Client: A tryptophan sits on a helix of this site, just past a loop of glycines and glutamates. The target is a TIGR02301 family protein from Limoniibacter endophyticus: MRALLCAGLLAPLPVHAQVPYEKELLRLAEILGSLHYLRNLCGEEGGIWRNEMQKLIEIEKPDEAHRSRMIANFNRGYRSYGELYRQCTPMAVQVIERYTEEGGKIAETMSGRYGP

The starting antibody Fv is: VH: QVQLQQSDAELVKPGASVKISCKASGYKFKLYPMHWVKQKPEQGLEWIGYIEPLFGDTKYNEKFKGKATLTADKSSSTAYMQLNSLTSEDSAVYFCKMEIFGYWGQGTTLTVSS VL: DIVMTQSQKFMSTSLGNRVSVTCKASQNVKNSVAWFQQKPGQSPKTLIYSASRRASGVPDRFTGSGSGTDFTLTINNVQSEDLAEYFCQQGESDHLTFGGGTKLEIK

Predicted starting complex, target first:
Amino acid sequence: MRALLCAGLLAPLPVHAQVPYEKELLRLAEILGSLHYLRNLCGEEGGIWRNEMQKLIEIEKPDEAHRSRMIANFNRGYRSYGELYRQCTPMAVQVIERYTEEGGKIAETMSGRYGP
Amino acid sequence: QVQLQQSDAELVKPGASVKISCKASGYKFKLYPMHWVKQKPEQGLEWIGYIEPLFGDTKYNEKFKGKATLTADKSSSTAYMQLNSLTSEDSAVYFCKMEIFGYWGQGTTLTVSS
Amino acid sequence: DIVMTQSQKFMSTSLGNRVSVTCKASQNVKNSVAWFQQKPGQSPKTLIYSASRRASGVPDRFTGSGSGTDFTLTINNVQSEDLAEYFCQQGESDHLTFGGGTKLEIK
């Protein structure tokens, strides 16, 4: 790794410092994966929520290690419901709504700390 | 029980703007994307874009960037589409729709005429 | 953009017959295809989503099939209320696109 330790040694170089909101980002990635599966199961075609995951990566610009963890969480969320929900049941819709609300709260929290 | 109620037909002059509403009921509005679609008489359907309120995101068909602006008011469960700089090519029926429950609004006819 | 092609603009049939409306995508869209029915002066009504799943309240005589690039809406035992225009839609890409429509008539 090319961490440079130069003048200004009194300030640490946070090359692999904890990413702000890391737990929230990983949970949001997982939620987006679950929503991608369940919403497709229920007739919301295409990849709106997969695209939201891509936008999240583009905005946050994580290093390779953190990016891999976010992708792994998205994939885990996607697979979590594959065996439990093969049809769009009322319970699947309840899970969609719960996770959508949780994801929205996470996004509000992150926006309030870094937004303009 | 899900209903998408659109605003009434509009007759407007070229160069004007119009704002079409789509009031949703019977479901949790803020949790689902709303799509907008254009249909000219005897022609196909054309996707304009969507708004999804969870993250405040919109996405537009490139053809409609600058023409259409999609917004939503969660407190009234109402989606809006504003169309700017109207010409006769904007005369059409406009629909709001959502995919997950398969519902469409009743359509709003826009006529742009001198 | 993914082009959805409905090669038959018009189809004629008799009550009770079986008809098939076809839709071809310009590239692989997996199963992300929906079918709509639109009667004159009305909004479209969703019949089929995910290529083969019937929307709530849609009669069993409507069936969807296909995957990849070739999709079919089959109407069995055509009824008078089935006289409408039928559209396909792909949702696999970021950008929804629609087929040009097929008008079903009775002769």
């Amino acid at each position: 790794m090319r961490a440079l330790l130069c003048a200004g040694l009194l300030a640490p170089l946070p090359v692999h410092a904890q990413v702000p909101y890391e737990k929230e980002l990983l949970r949001l990635a997982e939620i987006l994966g679950s929503l991608h599966y369940l919403r497709n199961l229920c007739g919301e075609e295409g990849g709106i929520w997969r695209n939201e995951m891509q936008k999240l990566i583009e905005i946050e610009k994580p290093d390779e290690a953190h990016r891999s963890r976010m992708i792994a969480n998205f994939n885990r969320g996607y697979r979590s419901y594959g065996e439990l929900y093969r049809q769009c049941t009322p319970m699947a819709v309840q899970v969609i709504e719960r996770y959508t609300e949780e994801g929205g709260k996470i996004a509000e929290t992150m926006s309030g700390r870094y937004g303009p | 029980q899900v209903q998408l109620q659109q605003s009434d037909a509009e007759l407007v002059k070229p160069g004007a703007s119009v704002k079409i509403s789509c009031k949703a009921s019977g479901y949790k509005f803020k949790l689902y994307p709303m799509h907008w679609v254009k249909q000219k008489p005897e022609q196909g359907l054309e996707w304009i874009g969507y708004i999804e309120p969870l993250f405040g995101d919109t996405k537009y068909n490139e053809k409609f960037k600058g023409k259409a602006t999609l917004t939503a008011d969660k407190s009234s469960s109402t989606a809006y589409m504003q169309l700017n700089s109207l010409t006769s090519e904007d005369s059409a029926v406009y629909f709001c729709k959502m995919e997950i429950f398969g519902y469409w609004g009743q359509g709003t006819t826009l006529t742009v005429s001198s | 953009d993914i082009v959805m092609t409905q090669s038959q603009k018009f189809m004629s049939t008799s009550l009770g017959n079986r008809v098939s409306v076809t839709c071809k995508a310009s590239q692989n869209v997996k199963n992300s295809v929906a079918w709509f029915q639109q009667k004159p002066g009305q909004s479209p009504k969703t019949l089929i989503y995910s290529a083969s799943r019937r929307a709530s309240g849609v009669p069993d005589r409507f069936t969807g099939s296909g995957s990849g690039t070739d999709f079919t809406l089959t109407i069995n035992n055509v009824q008078s209320e089935d006289l409408a225009e039928y559209f396909c839609q792909q949702g696999e890409s970021d950008h929804l696109t629609f087929g040009g429509g097929t008008k079903l008539e009775i002769k």

Consultant: All structures and binding effects here are inferred by computation, not observed. That tryptophan is the target's Trp49, and the loop spans Gly43 to Gly47. HC and LC mark heavy and light chain residues, numbered sequentially along each chain; unmarked residues are the target's. Each mutant is compared with the template, the best design so far.

Client: HC Phe101, in CDR-H3, rests against Val93. What does HC Phe101 to Gly do?

Consultant: The mutant ranks better and becomes the template. Glycine makes no lasting target contact, so the gain may come from less crowding or a freer CDR-H3 backbone.

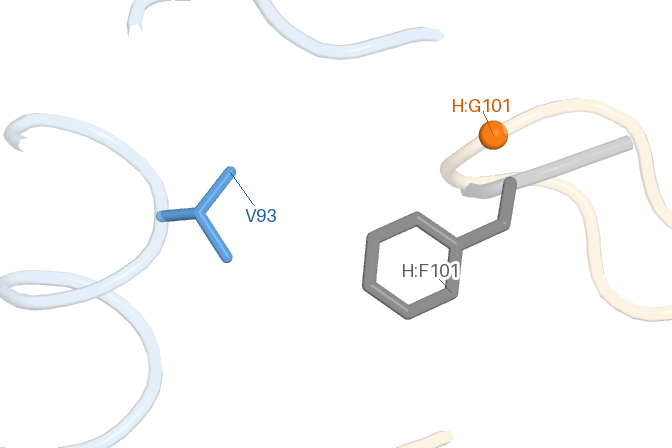
HC Phe101 to Gly near Val93, with the old side chain gray, the new residue orange and target residues blue. Here and below, any dashes link polar atoms that lie close in one sampled model; the discussion ignores those that don't recur across predictions.

Client: Next door, HC Ile100 packs against Arg39, Cys42 and Glu44. What about HC Ile100 to Val?

Consultant: Predicted affinity falls sharply. Valine reaches only Cys42, and HC Lys28 loses its salt bridge to Glu101. Isoleucine's extra carbon seems needed to fill this spot.

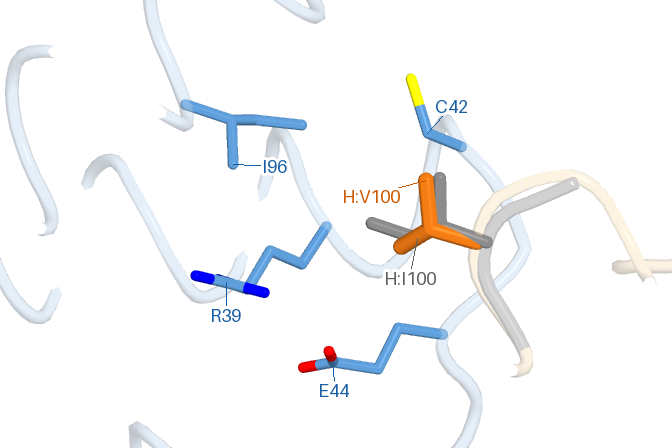
HC Ile100 to Val, with Arg39, Cys42 and Glu44.

Client: HC Glu99, also in CDR-H3, lies against Glu44 and Glu45 and hydrogen-bonds to the Glu45 backbone. And HC Glu99 to Asp?

Consultant: It ranks far worse, with no reliable binding pose. Possibly the shorter side chain holds its negative charge awkwardly beside the acidic loop.

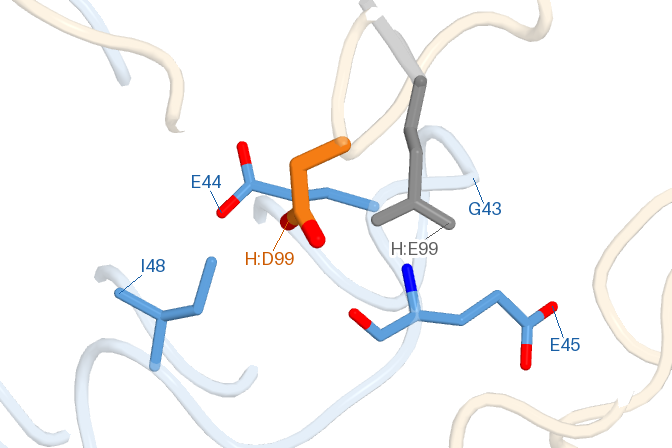
HC Glu99 to Asp, overlaid on the earlier pose, with Gly43, Glu44, Glu45 and Ile48.

Client: In CDR-L1, LC Ser32 only grazes Glu45. How does LC Ser32 to Arg fare?

Consultant: The modelled interface improves, and the change is kept. Arginine packs against Asn40 and Glu45, hydrogen-bonds to the Asn40 backbone and forms a salt bridge with Glu45. Its reach and hydrogen-bond donors likely suit this oxygen-rich surface.

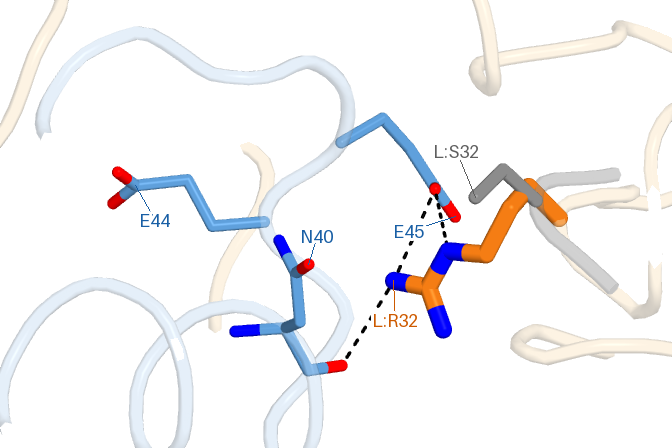
LC Ser32 to Arg, with Asn40, Glu44 and Glu45.

Client: LC Ala55, in CDR-L2, has no consistent target contact. What happens with LC Ala55 to Tyr?

Consultant: The ranking is about the same, so alanine stays. Tyrosine just brushes Cys42 and Gly43, apparently too lightly to matter.

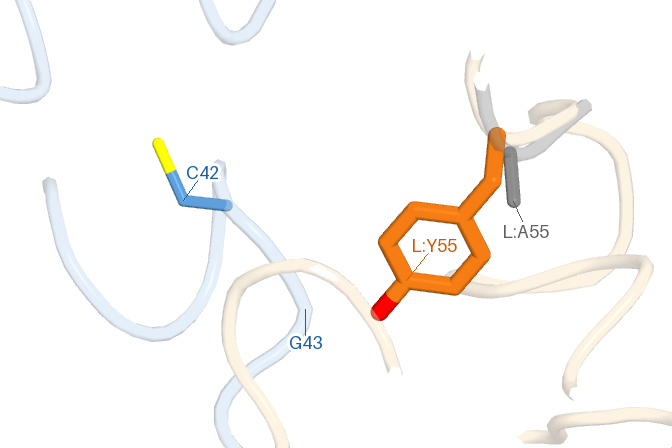
LC Ala55 to Tyr, with Cys42 and Gly43.

Client: HC Lys28, in CDR-H1, forms salt bridges with Glu97 and Glu101. What of HC Lys28 to Arg?

Consultant: Predicted affinity holds steady, and lysine remains. Arginine makes the same bridges, suggesting that either positive side chain serves.

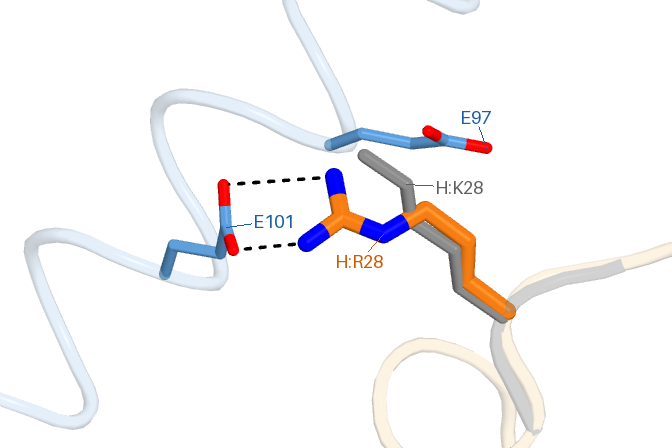
HC Lys28 to Arg, with Glu97 and Glu101.

Client: LC Arg53, in CDR-L2, hydrogen-bonds to the Arg86 backbone and leans on Gln87. And LC Arg53 to Lys?

Consultant: It ranks about level, leaving the template alone. Lysine only skims Leu41 and Arg86, so arginine's contacts here probably contribute little.

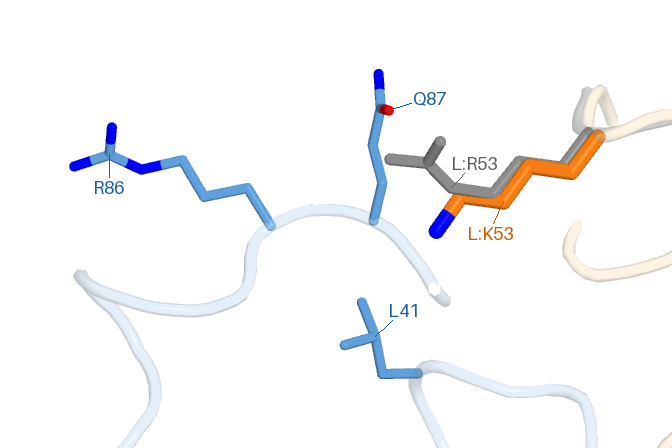
LC Arg53 to Lys, with Leu41, Arg86 and Gln87.

Client: HC Tyr50, in CDR-H2, packs against Ile48. What does HC Tyr50 to Gln give?

Consultant: The modelled interface deteriorates badly. Glutamine hardly reaches Ile48. Despite some new contacts elsewhere, HC Pro33 comes away from Ile48 and Trp49, and HC Lys28 from Glu101. That wider disturbance may be the real cost.

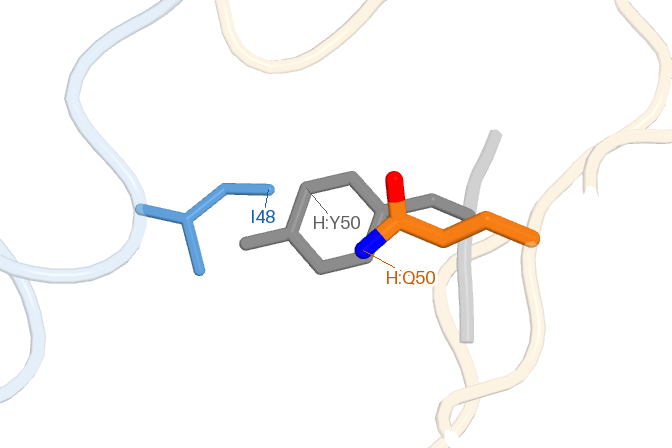
HC Tyr50 to Gln, with Ile48.

Client: HC Glu99 still sits against Glu44 and Glu45, bonded to the latter's backbone. What about HC Glu99 to Gly?

Consultant: Predicted affinity rises, making this the template. Glycine scarcely touches the loop, but HC Lys97 now forms a salt bridge with Glu45, while LC Arg32 loses its own and hydrogen-bonds to Asn40. HC Glu52 also gains packing against Ile48. Removing the acid, which aspartate retains, plausibly relieves repulsion and makes room for Glu45.

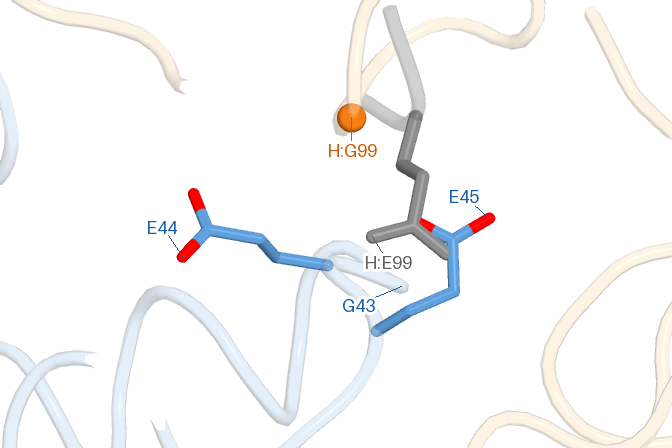
HC Glu99 to Gly, with Gly43, Glu44 and Glu45.

Client: HC Phe55, in CDR-H2, nestles among Trp49, Glu52, Ala107 and Tyr114. How does HC Phe55 to Met compare?

Consultant: It ranks much the same and is not adopted. Methionine keeps only faint contact with Glu52 and Ala107, and HC Glu52 leaves Ile48. The contacts do not explain why this costs so little.

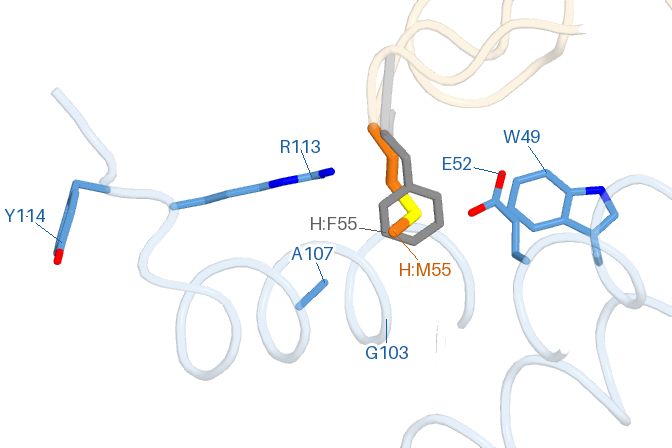
HC Phe55 to Met, with Trp49, Glu52, Ala107 and Tyr114.

Client: Returning to HC Tyr50, which rests on Ile48, what about HC Tyr50 to Asn?

Consultant: Predicted affinity is essentially unchanged, and tyrosine stays. Asparagine hardly reaches Ile48 either, so losing the ring cannot alone explain glutamine's result. Here HC Pro33 keeps its packing, though the template also differs now.

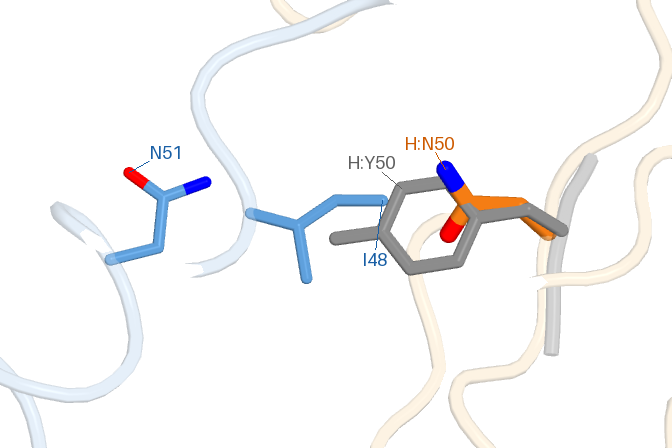
HC Tyr50 to Asn, with Ile48 and Asn51.

Client: HC Pro33, in CDR-H1, packs against Glu44 and Ile48. What comes of HC Pro33 to Glu?

Consultant: The mutant ranks far worse, and no dependable pose emerges. A likely reason is that a compact, rigid, nonpolar residue gives way to a negative charge beside Glu44.

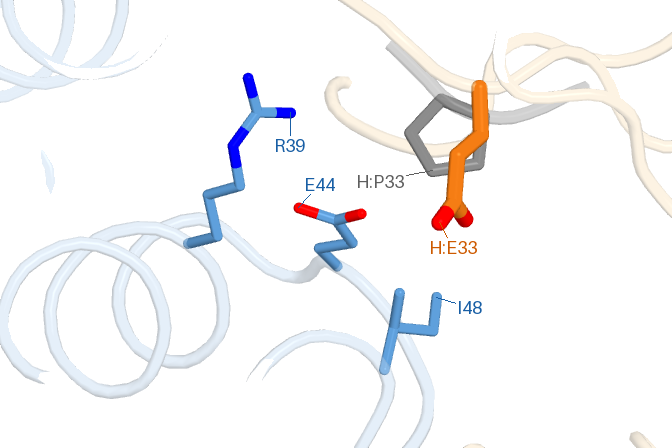
HC Pro33 to Glu, with Arg39, Glu44 and Ile48.

Client: LC Arg32 now packs against Asn40 and hydrogen-bonds to it and to the backbone of Glu44 and Gly46. And LC Arg32 to Leu?

Consultant: Predicted affinity falls. Leucine keeps the Asn40 packing, but its side chain cannot hydrogen-bond, which probably accounts for the drop.

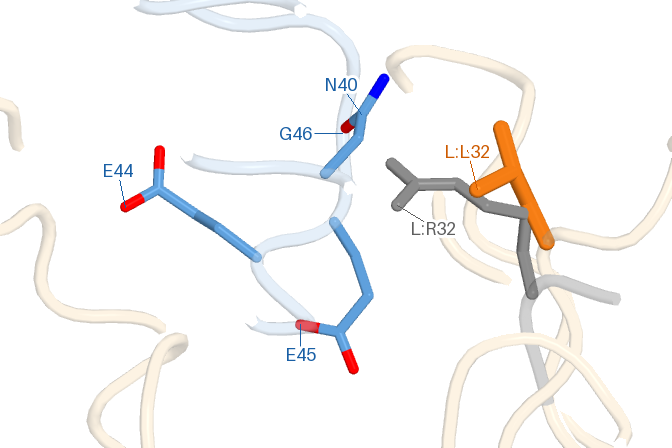
LC Arg32 to Leu, with Asn40, Glu44, Glu45 and Gly46.

Client: LC Gly91, in CDR-L3, shares a backbone hydrogen bond with Gly46. What does LC Gly91 to Arg do?

Consultant: The modelled interface deteriorates. Arginine keeps that bond, adds one to the Gly43 backbone and forms a salt bridge with Glu45, while LC Asp94 pairs with Arg50. However, LC Arg32 loses its bond to Glu44, HC Lys28 its bridge to Glu101 and HC Glu52 its Ile48 packing. The bulk seems to displace existing contacts.

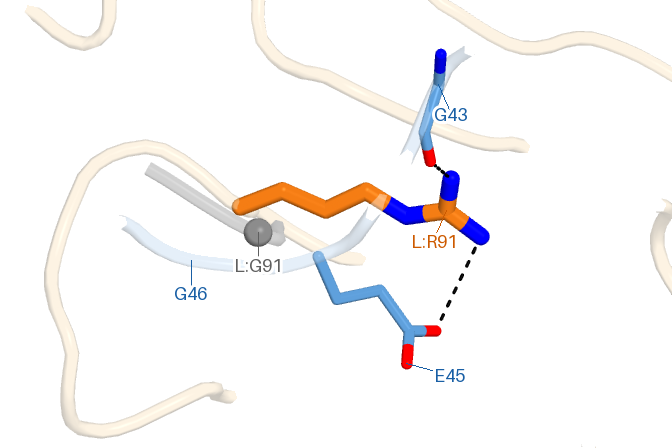
LC Gly91 to Arg, with Gly43, Glu45 and Gly46.

Client: With HC Phe55 against Trp49, Glu52, Ala107 and Tyr114, what about HC Phe55 to Trp?

Consultant: The ranking barely moves, so phenylalanine remains. Tryptophan keeps Trp49 and otherwise shifts to Leu32, Gly103 and Gly104. HC Gly99 gains a backbone bond to Glu45, while HC Lys28 loses Glu101 and HC Glu52 loses Ile48. This position appears to accept varied hydrophobic side chains.

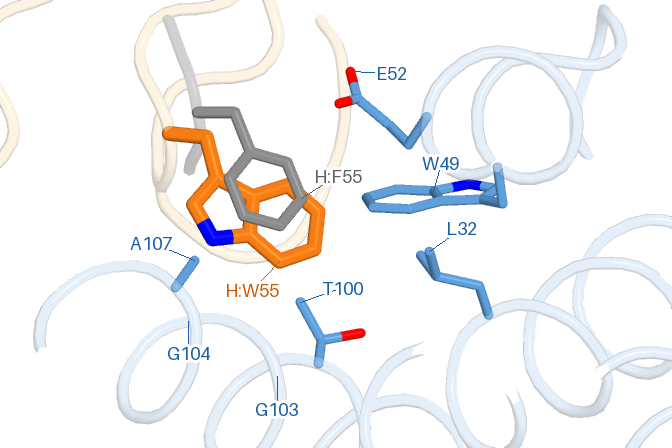
HC Phe55 to Trp, with Leu32, Trp49, Gly103, Gly104 and Ala107.

Client: LC Arg32 bonds to Asn40 and the Glu44 and Gly46 backbone. How about LC Arg32 to Tyr?

Consultant: It ranks worse. Like leucine, tyrosine merely packs against Asn40, and several contacts shift elsewhere. Its hydroxyl apparently cannot replace arginine's spread of hydrogen bonds.

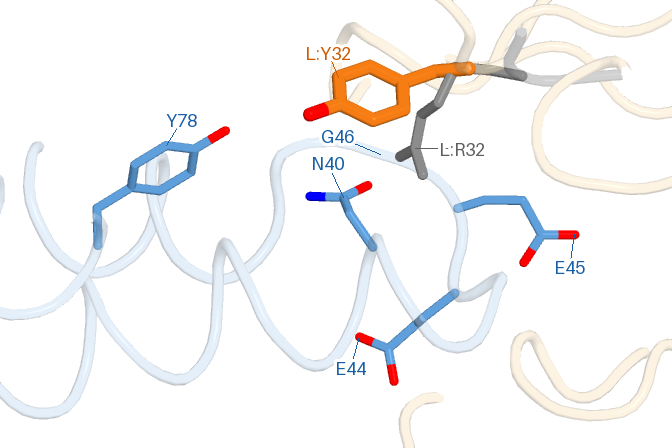
LC Arg32 to Tyr, with Asn40, Glu44, Glu45 and Gly46.

Client: HC Ile100 now packs against Arg39 and Glu44. What happens with HC Ile100 to Glu?

Consultant: Predicted affinity falls. The new residue lies against Gly43 and Glu45 and hydrogen-bonds to them through its backbone, but, like valine, gives up Arg39 and Glu44. That lost packing and another acid beside the loop likely outweigh the new bonds.

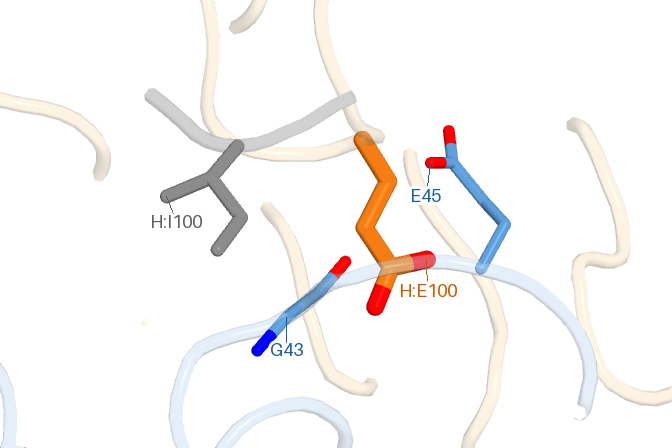
HC Ile100 to Glu, with the old binder overlaid on the new pose, near Gly43 and Glu45.

Client: Which design is best overall?

Consultant: The one combining HC Phe101 to Gly, HC Glu99 to Gly and LC Ser32 to Arg. It ranks far better than the start, and its interface is predicted with confidence. Its sequence is: VH: QVQLQQSDAELVKPGASVKISCKASGYKFKLYPMHWVKQKPEQGLEWIGYIEPLFGDTKYNEKFKGKATLTADKSSSTAYMQLNSLTSEDSAVYFCKMGIGGYWGQGTTLTVSS VL: DIVMTQSQKFMSTSLGNRVSVTCKASQNVKNRVAWFQQKPGQSPKTLIYSASRRASGVPDRFTGSGSGTDFTLTINNVQSEDLAEYFCQQGESDHLTFGGGTKLEIK

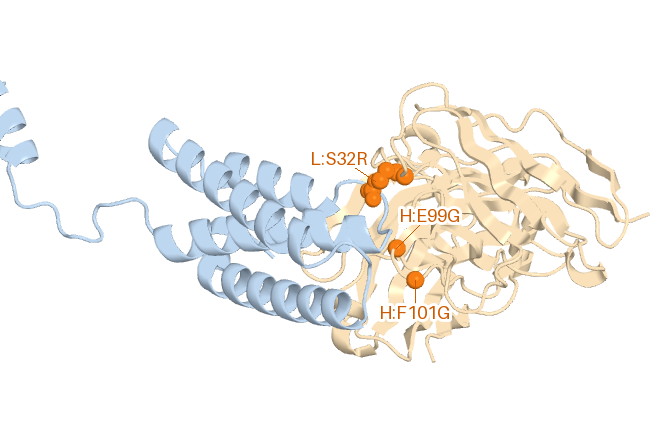
The final complex, target pale blue and binder pale orange, with the changed positions as orange spheres.

Client: So what does this target want from a binder?

Consultant: The predictions favor room and hydrogen-bond donors around the acidic loop. That means glycine at HC 99, HC 101 and LC 91, and arginine at LC 32 to hold Asn40 and the loop backbone. Glu45 is then met by HC Lys97, LC Gln89 and LC Leu96. They also favor the nonpolar fit of HC Ile100 against Arg39 and Glu44, and of HC Pro33 against Glu44 and Ile48.

On the helices, lysine or arginine at HC 28 suits Glu97 and Glu101, and phenylalanine, methionine or tryptophan serves at HC 55. HC Leu31, HC Tyr32 and HC Leu54 add packing there, though alternatives are untested. The predictions argue against acids at HC 33, 99 and 100, valine at HC 100, glutamine at HC 50, leucine or tyrosine at LC 32, and arginine at LC 91, even with the salt bridge it brings.